# Side-chain changes in a nanobody modelled against a Mammaliicoccus HTH protein

The target was a helix-turn-helix (HTH) domain-containing protein from Mammaliicoccus, and the sequence used may represent just one domain of it.

Target sequence: METRDLNIVKILYQHQHEYMNSDAIAKLLGLSSKTIRSHIKIINEASNEYGFTILIKKSKGYQLQIMDEGLFNYFLNERFLKDENLNFNNQDSRIRYIMKKIIAG

Starting nanobody (VHH): DVQLVESGGGLVQPGGSLRLSCAASESPIFLYNWAWYRQGPGEQRELVAVIRWFGSTKYADSVKGRFTISRDNAKNMVYLLMSNLRPEDTAVYYCNRVNGEPWGQGTQVTVSS

In silico complex, binder last:
């Protein structure tokens, strides 16, 4: 799934209580509505594998529906968390604070 | 081009609270993972809290239970609510996208006993 497709999924996830038309999605991403419609078709060909589907309602647009929470959480983990490098400096910060306080007296 | 404006810092007593704000001027903040960082005098900038685009959060052990990262997607704002502040929380606080550049000027938090 390409970065552009993931951004469409992110937008629909953030608005999952409502339908969004292709013009609104296109404006947020700086793309054409035609491009959005084409990519949603592609996303939906694989969406069940990831535990979601994109509902299409003529005149209203698109809505993300989570069909399987376990598969969807696995999708989030694989696409956004697997290689996440969050370096928290927990012990070093406390040691440096103690040393700074000793020096300042 | 992203412009980041941190605000809400100040001088507080130990045990006090502050709410930091981060205004981002680019595309919707919910497309990215956002973080607060802090840097004390002569120290390296360190990661404090993360909010992911899908809403999940993570915190440094030193601030768990005391700090809360949040966002308002409609206002394009990221926040850090700091409670039960300690002198070791004294630093300049910065917001950014995870692995993002450039940096804003930050906002100074001073906790004095």
């Amino acid at each position: 799934m390409e970065t552009r497709d993931l951004n469409i999924v992110k937008i629909l996830y953030q608005h999952q209580h409502e339908y969004m038309n292709s013009d609104a999605i296109a404006k947020l991403l700086g793309l054409s509505s035609k491009t959005i419609r084409s990519h949603i078709k592609i996303i939906n060909e694989a969406s069940n594998e990831y535990g979601f589907t994109i509902l299409i309602k003529k005149s209203k647009g698109y809505q993300l529906q989570i069909m399987d929470e376990g598969l969807f959480n696995y999708f989030l983990n694989e696409r956004f968390l697997k290689d996440e490098n969050l370096n928290f400096n927990n012990q070093d910060s406390r040691i440096r604070y103690i040393m700074k306080k000793i020096i300042a007296g | 081009d992203v412009q980041l404006v941190e605000s809400g810092g100040g001088l507080v007593q130990p045990g006090g609270s502050l709410r930091l704000s981060c205004a981002a001027s680019e595309s919707p903040i919910f497309l990215y993972n956002w973080a607060w960082y802090r840097q004390g005098p002569g120290e390296q900038r360190e990661l404090v809290a993360v909010i992911r685009w899908f809403g999940s959060t993570k915190y440094a052990d030193s601030v768990k239970g005391r700090f809360t990262i949040s966002r308002d997607n409609a206002k394009n704002m990221v926040y850090l609510l700091m409670s039960n502040l300690r002198p070791e929380d004294t630093a300049v606080y910065y917001c950014n996208r995870v692995n993002g550049e450039p940096w804003g000027q930050g906002t100074q938090v001073t906790v004095s006993s």

The target site comprised a helical surface, including N7, K10, I11, Y13, Q14, L28, L76, F80 and L81, and a loop carrying E84, L86 and F88. Residues are numbered sequentially along each chain, without an antibody numbering scheme.

All structures and effects were computed, by comparing predicted interfaces, and none was measured. Each mutant was built from and compared with the best design so far, called the template. All changes were in the nanobody.

## K58N and Y59F

The predicted effect of K58N with Y59F was negative. In the template's CDR2, K58 lay against target F88, which Y59 only grazed. Asparagine shortens the carbon chain available to that ring, and phenylalanine lacks tyrosine's hydroxyl. The mutant could not be placed reliably, and neither change could be singled out.

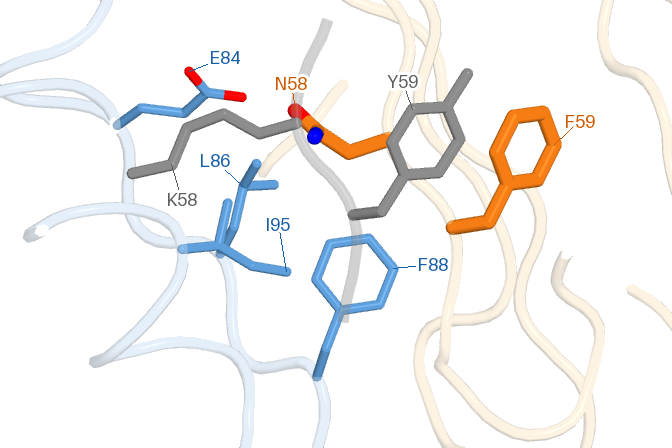
K58N and Y59F near target E84, L86, F88 and I95, with old side chains gray, new ones orange and target residues blue. Here and below, any dashes link polar atoms that lie close in one sampled model; the discussion ignores those that don't recur across predictions.

## W53F

W53F was computed to be strongly unfavorable. This CDR2 tryptophan had rested against target K10, Y13, L76 and F80, whereas the mutant had no dependable binding geometry. The smaller phenyl ring probably could not span the same surface.

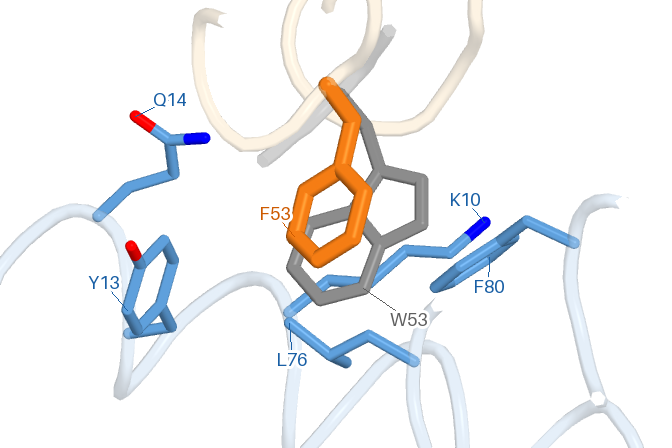
W53F with target K10, Y13, Q14, L76 and F80.

## Y59H

Y59H was computed to be about neutral, and the template was retained. Histidine, like tyrosine, only brushed target F88, suggesting that the interface depended little on this ring.

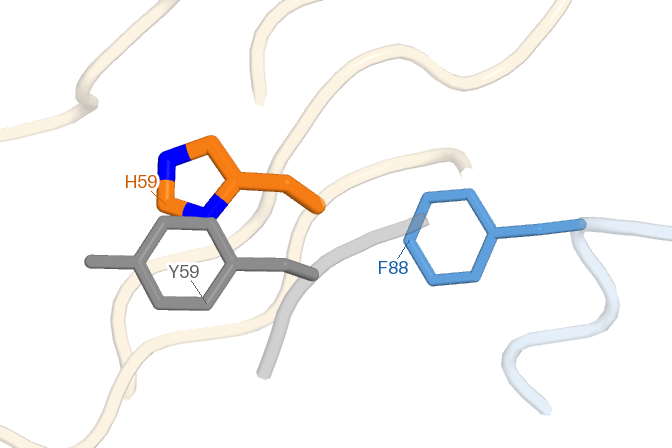
Y59H beside target F88.

## P28W and V98I

Together, P28W and V98I had a negative predicted effect. P28 in CDR1 had contacted target L28, while V98 in CDR3 just reached target L86. Both changes added bulk, and losing proline may also have loosened CDR1, but the mutant's placement was too uncertain to show a cause.

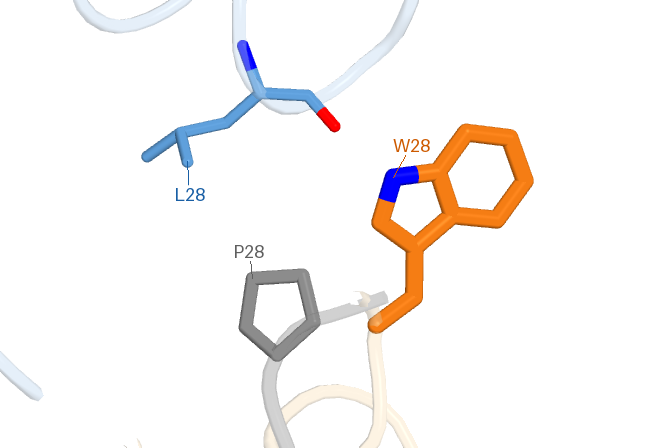
P28W beside target L28.

## L31F and V98I

Combining L31F with V98I was computed to be unfavorable. L31 in CDR1 had fitted against target N7, K10 and I11, with its backbone hydrogen-bonded to K10. No reliable complex emerged. A rigid ring may have crowded this spot, although V98I, near target L86, could also have been responsible.

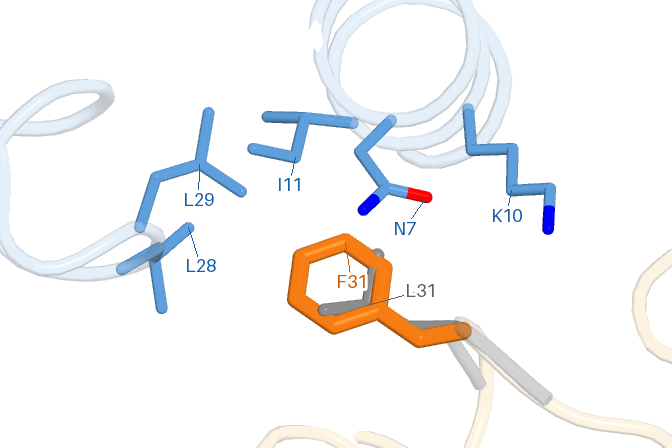
L31F among target N7, K10, I11, L28 and L29.

## F54L and K58I

For F54L with K58I, the predicted effect was negative. F54 in CDR2 had covered target Y13, L76 and L81, and K58 had met target F88. Leucine offers less surface than phenylalanine, and isoleucine branches close to the backbone. Either might have spoiled the fit, but the new contacts could not be resolved.

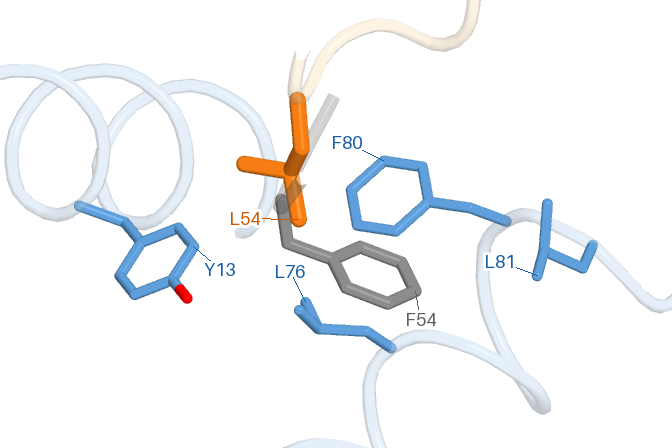
F54L with target Y13, L76, F80 and L81.

## F30Y and Y59I

F30Y with Y59I was computed to be favorable, and this mutant became the template. In CDR1, Y30 kept phenylalanine's contacts with target I11 and Q14 and also reached H15. I59 remained marginal to target F88. Framework N73 newly met target Q14 and hydrogen-bonded to it. A hydroxyl plausibly suited the polar surroundings of position 30, but this comparison did not separate the changes.

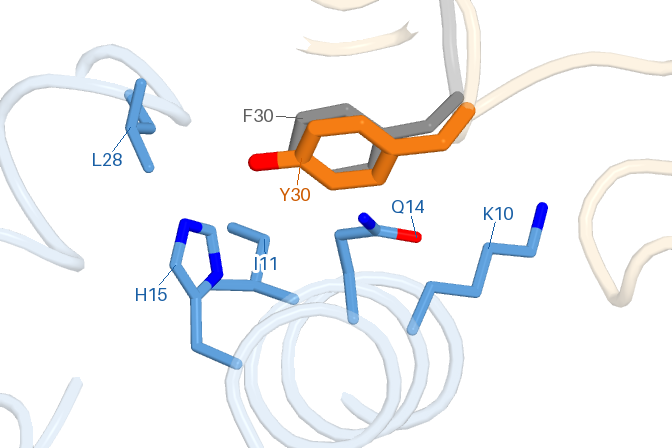
F30Y with target K10, I11, Q14, H15 and L28.

## Y30F and R52S

Y30F with R52S gave a negative predicted effect. F30 no longer reached target H15. In CDR2, R52 had lain against target L81 and formed a salt bridge with E84; the short, neutral serine contacted F80 instead.

The nanobody shifted, bringing its N33 to target F80 and its V98 to target E84. Its L47, W53 and F54 lost target L86, F80 and L81, respectively. Removing the salt bridge may have allowed this movement, though Y30F could have contributed.

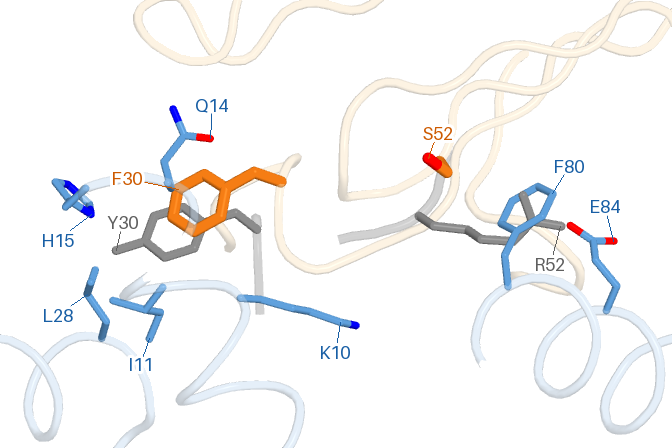
Y30F and R52S with target K10, I11, Q14, H15, L28, F80 and E84.

## R52I

On its own, R52I was computed to be unfavorable. The nanobody adopted a different orientation, with I52 against target M99 and the arginine's contacts with L81 and E84 gone. Hydrophobicity alone apparently could not replace a long side chain ending in a positive charge.

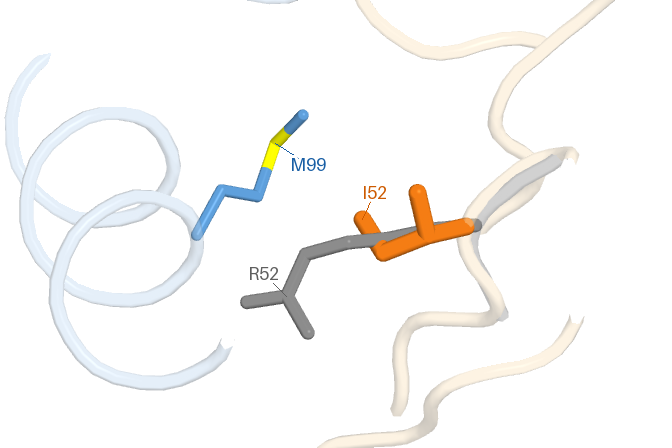
R52I near target M99, with the previous nanobody laid onto the new pose.

## K58L

The predicted effect of K58L was positive, and it was carried into the template. Leucine preserved the contact with target F88, although nanobody N73 lost its packing against target Q14. The contacts did not explain the gain, but an uncharged, nonpolar side chain may have been a better neighbor for the aromatic ring.

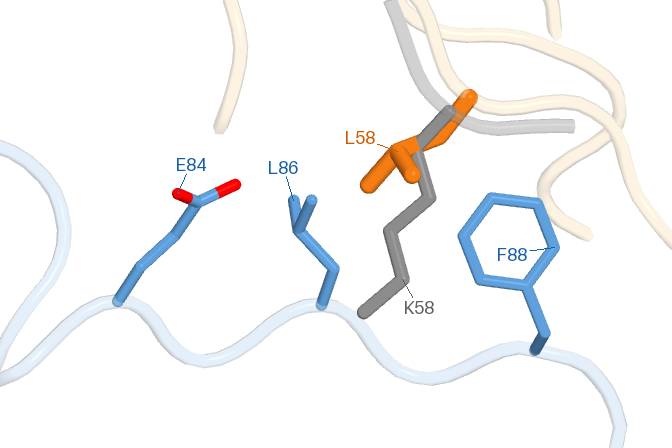
K58L with target E84, L86 and F88.

## Y30R and R52Y

Y30R with R52Y was computed to be highly unfavorable, and the nanobody's position became uncertain. The changes replaced the ring beside target I11, Q14 and H15 with a flexible cation and removed the charge paired with target E84. Their separate costs were unknown.

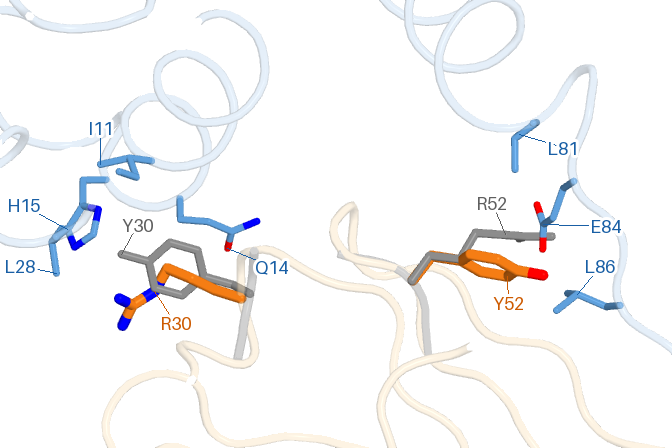
Y30R and R52Y, laid onto the template's pose, with target I11, Q14, H15, L28, L81, E84 and L86.

## L31Q

L31Q had a large negative predicted effect. The leucine had contacted target K10 through both packing and a backbone hydrogen bond, and the mutant yielded no trustworthy arrangement. Since glutamine retains the same backbone groups, the loss probably arose from the side chain's polarity or shape.

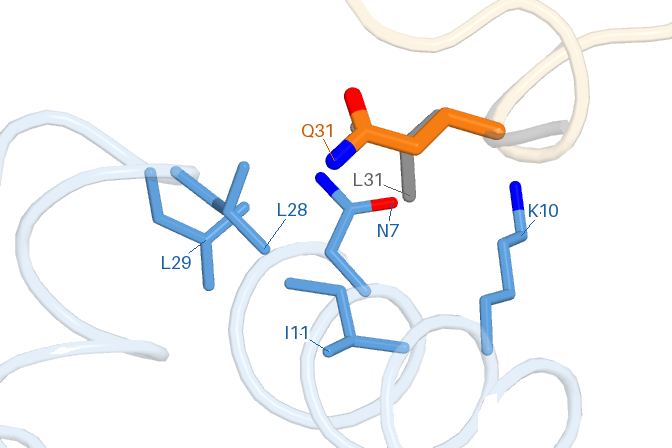
L31Q, laid onto the template's pose, with target N7, K10, I11, L28 and L29.

## Y32D and F54W

The pair Y32D and F54W was computed to be favorable, and both changes entered the template. Position 32 in CDR1 made no consistent target contact before or after. In the preceding template, F54 had contacted target L76 and L81; W54 extended this to Y13 and F80. Broader coverage of the hydrophobic patch was a plausible explanation, but an indirect effect of D32 was not excluded.

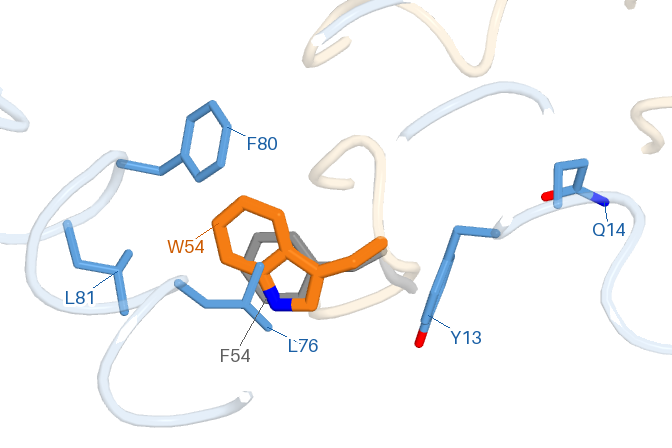
F54W with target Y13, Q14, L76, F80 and L81.

## Y30W and L58Q

For Y30W with L58Q, the predicted effect was strongly negative. W30 reached target H15 as well as I11 and Q14, the residues Y30 touched in this template, and Q58 still met target F88. However, nanobody L31 lost target N7, and nanobody N73 lost its hydrogen bond to Q14. The larger ring may have displaced its neighbors, or the polar amide may have suited F88 poorly.

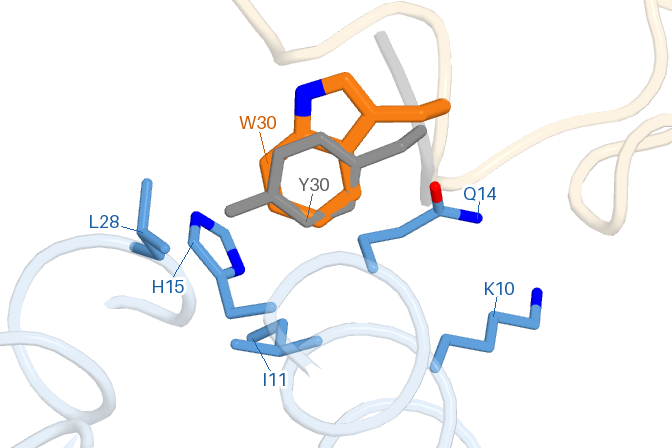
Y30W with target K10, I11, Q14, H15 and L28.

## L31H

L31H was computed to be very unfavorable. Leucine had packed against target N7 and K10, with a backbone hydrogen bond to K10, whereas the mutant could not be positioned with confidence. As with glutamine, a more polar side chain of different shape appeared to be a poor substitute.

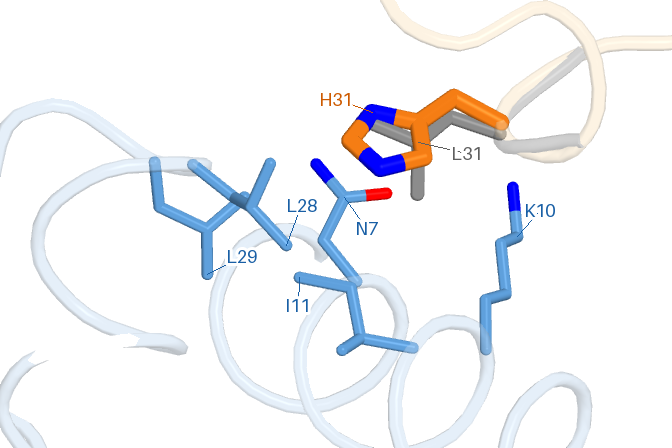
L31H, laid onto the template's pose, with target N7, K10, I11, L28 and L29.

## V50L

The predicted effect of V50L was large and negative. V50 in CDR2 had sat against target L86, but leucine only skimmed E84. The nanobody moved, separating its L47 and V98 from target L86 and its A60 from target F88. This suggested a tight space in which even a slightly longer side chain pushed the target loop away.

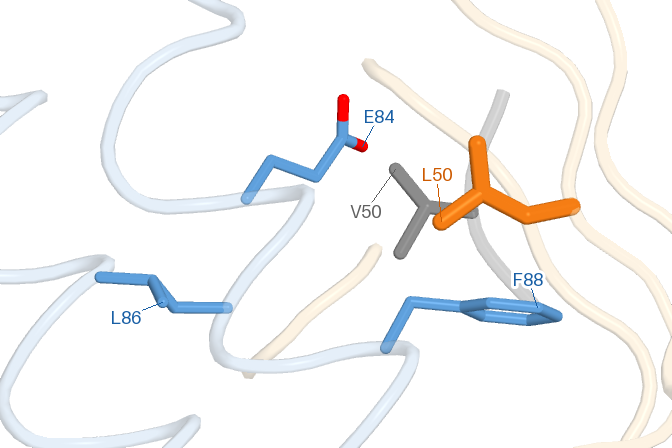
V50L with target E84, L86 and F88.

## Y30F

Y30F alone was computed to be unfavorable. Both rings contacted target I11 and Q14, so the contacts offered no explanation. The comparison nevertheless isolated the hydroxyl as beneficial in this template, perhaps because it suited the polar edge of the site.

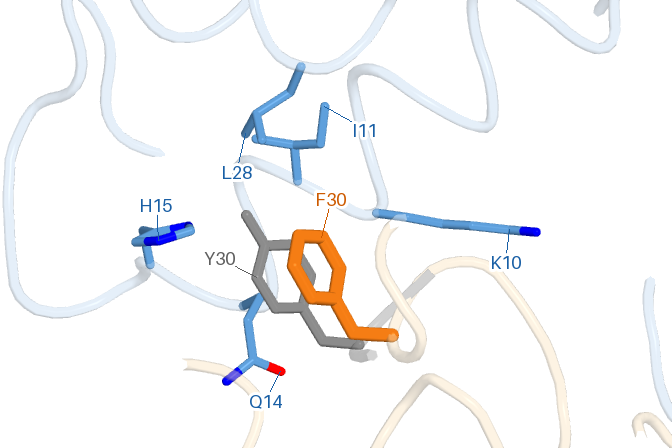
Y30F with target K10, I11, Q14, H15 and L28.

## Y30F and W53F

Y30F with W53F had a strongly negative predicted effect. Y30 had contacted target I11 and Q14, and W53 had spanned K10, Y13, L76 and F80; the mutant had no well-defined placement. The result agreed with the losses computed for each change separately.

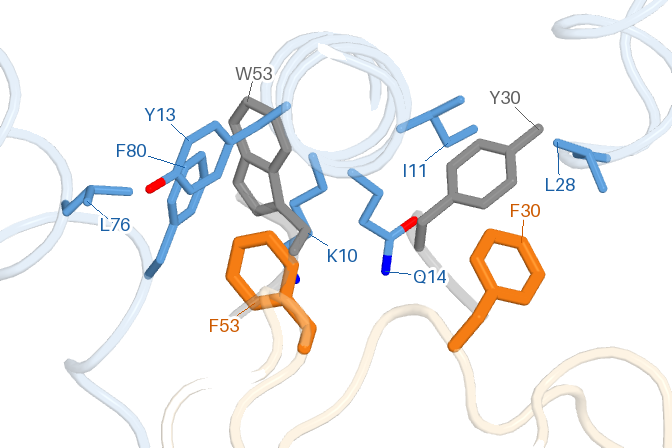
W53F and Y30F with target K10, I11, Y13, Q14, L28, L76 and F80.

## Resulting design

The best design carried F30Y, Y32D, F54W, K58L and Y59I. It was computed to be far more favorable than the starting nanobody, with moderate confidence in the modelled interface. That interface also included a salt bridge between framework E43 and target R96.

Final sequence: DVQLVESGGGLVQPGGSLRLSCAASESPIYLDNWAWYRQGPGEQRELVAVIRWWGSTLIADSVKGRFTISRDNAKNMVYLLMSNLRPEDTAVYYCNRVNGEPWGQGTQVTVSS

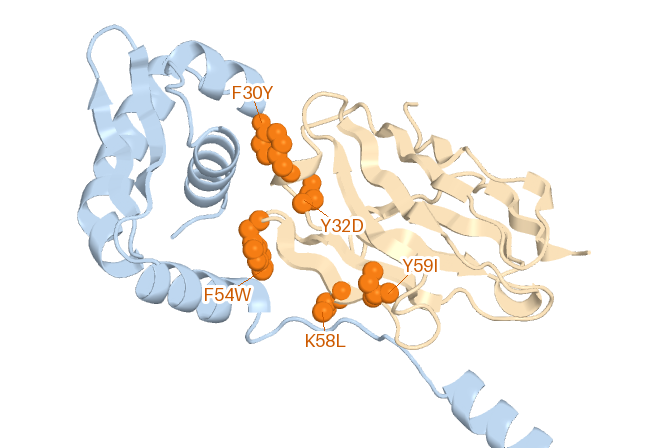
The final complex, with the target pale blue, the nanobody pale orange and side chains differing from the start as orange spheres.

## What the predictions favored

On the helical surface, the predictions favored large aromatic side chains over target Y13, L76, F80 and L81. Nanobody W53 was strongly preferred to phenylalanine, while W54 was supported only together with Y32D. Tyrosine was preferred to phenylalanine at position 30, beside target I11 and Q14, and leucine was the best residue tried at 31, against target N7 and K10.

At the target loop, they favored the long, positively charged R52 opposite E84, the compact V50 against L86 and the nonpolar L58 against F88. Framework L47 and A60 completed this contact, while position 59 appeared tolerant.

The changes to avoid, by these predictions, were smaller rings at 30 or 53, polar side chains at 31, loss of arginine at 52 and added length at 50.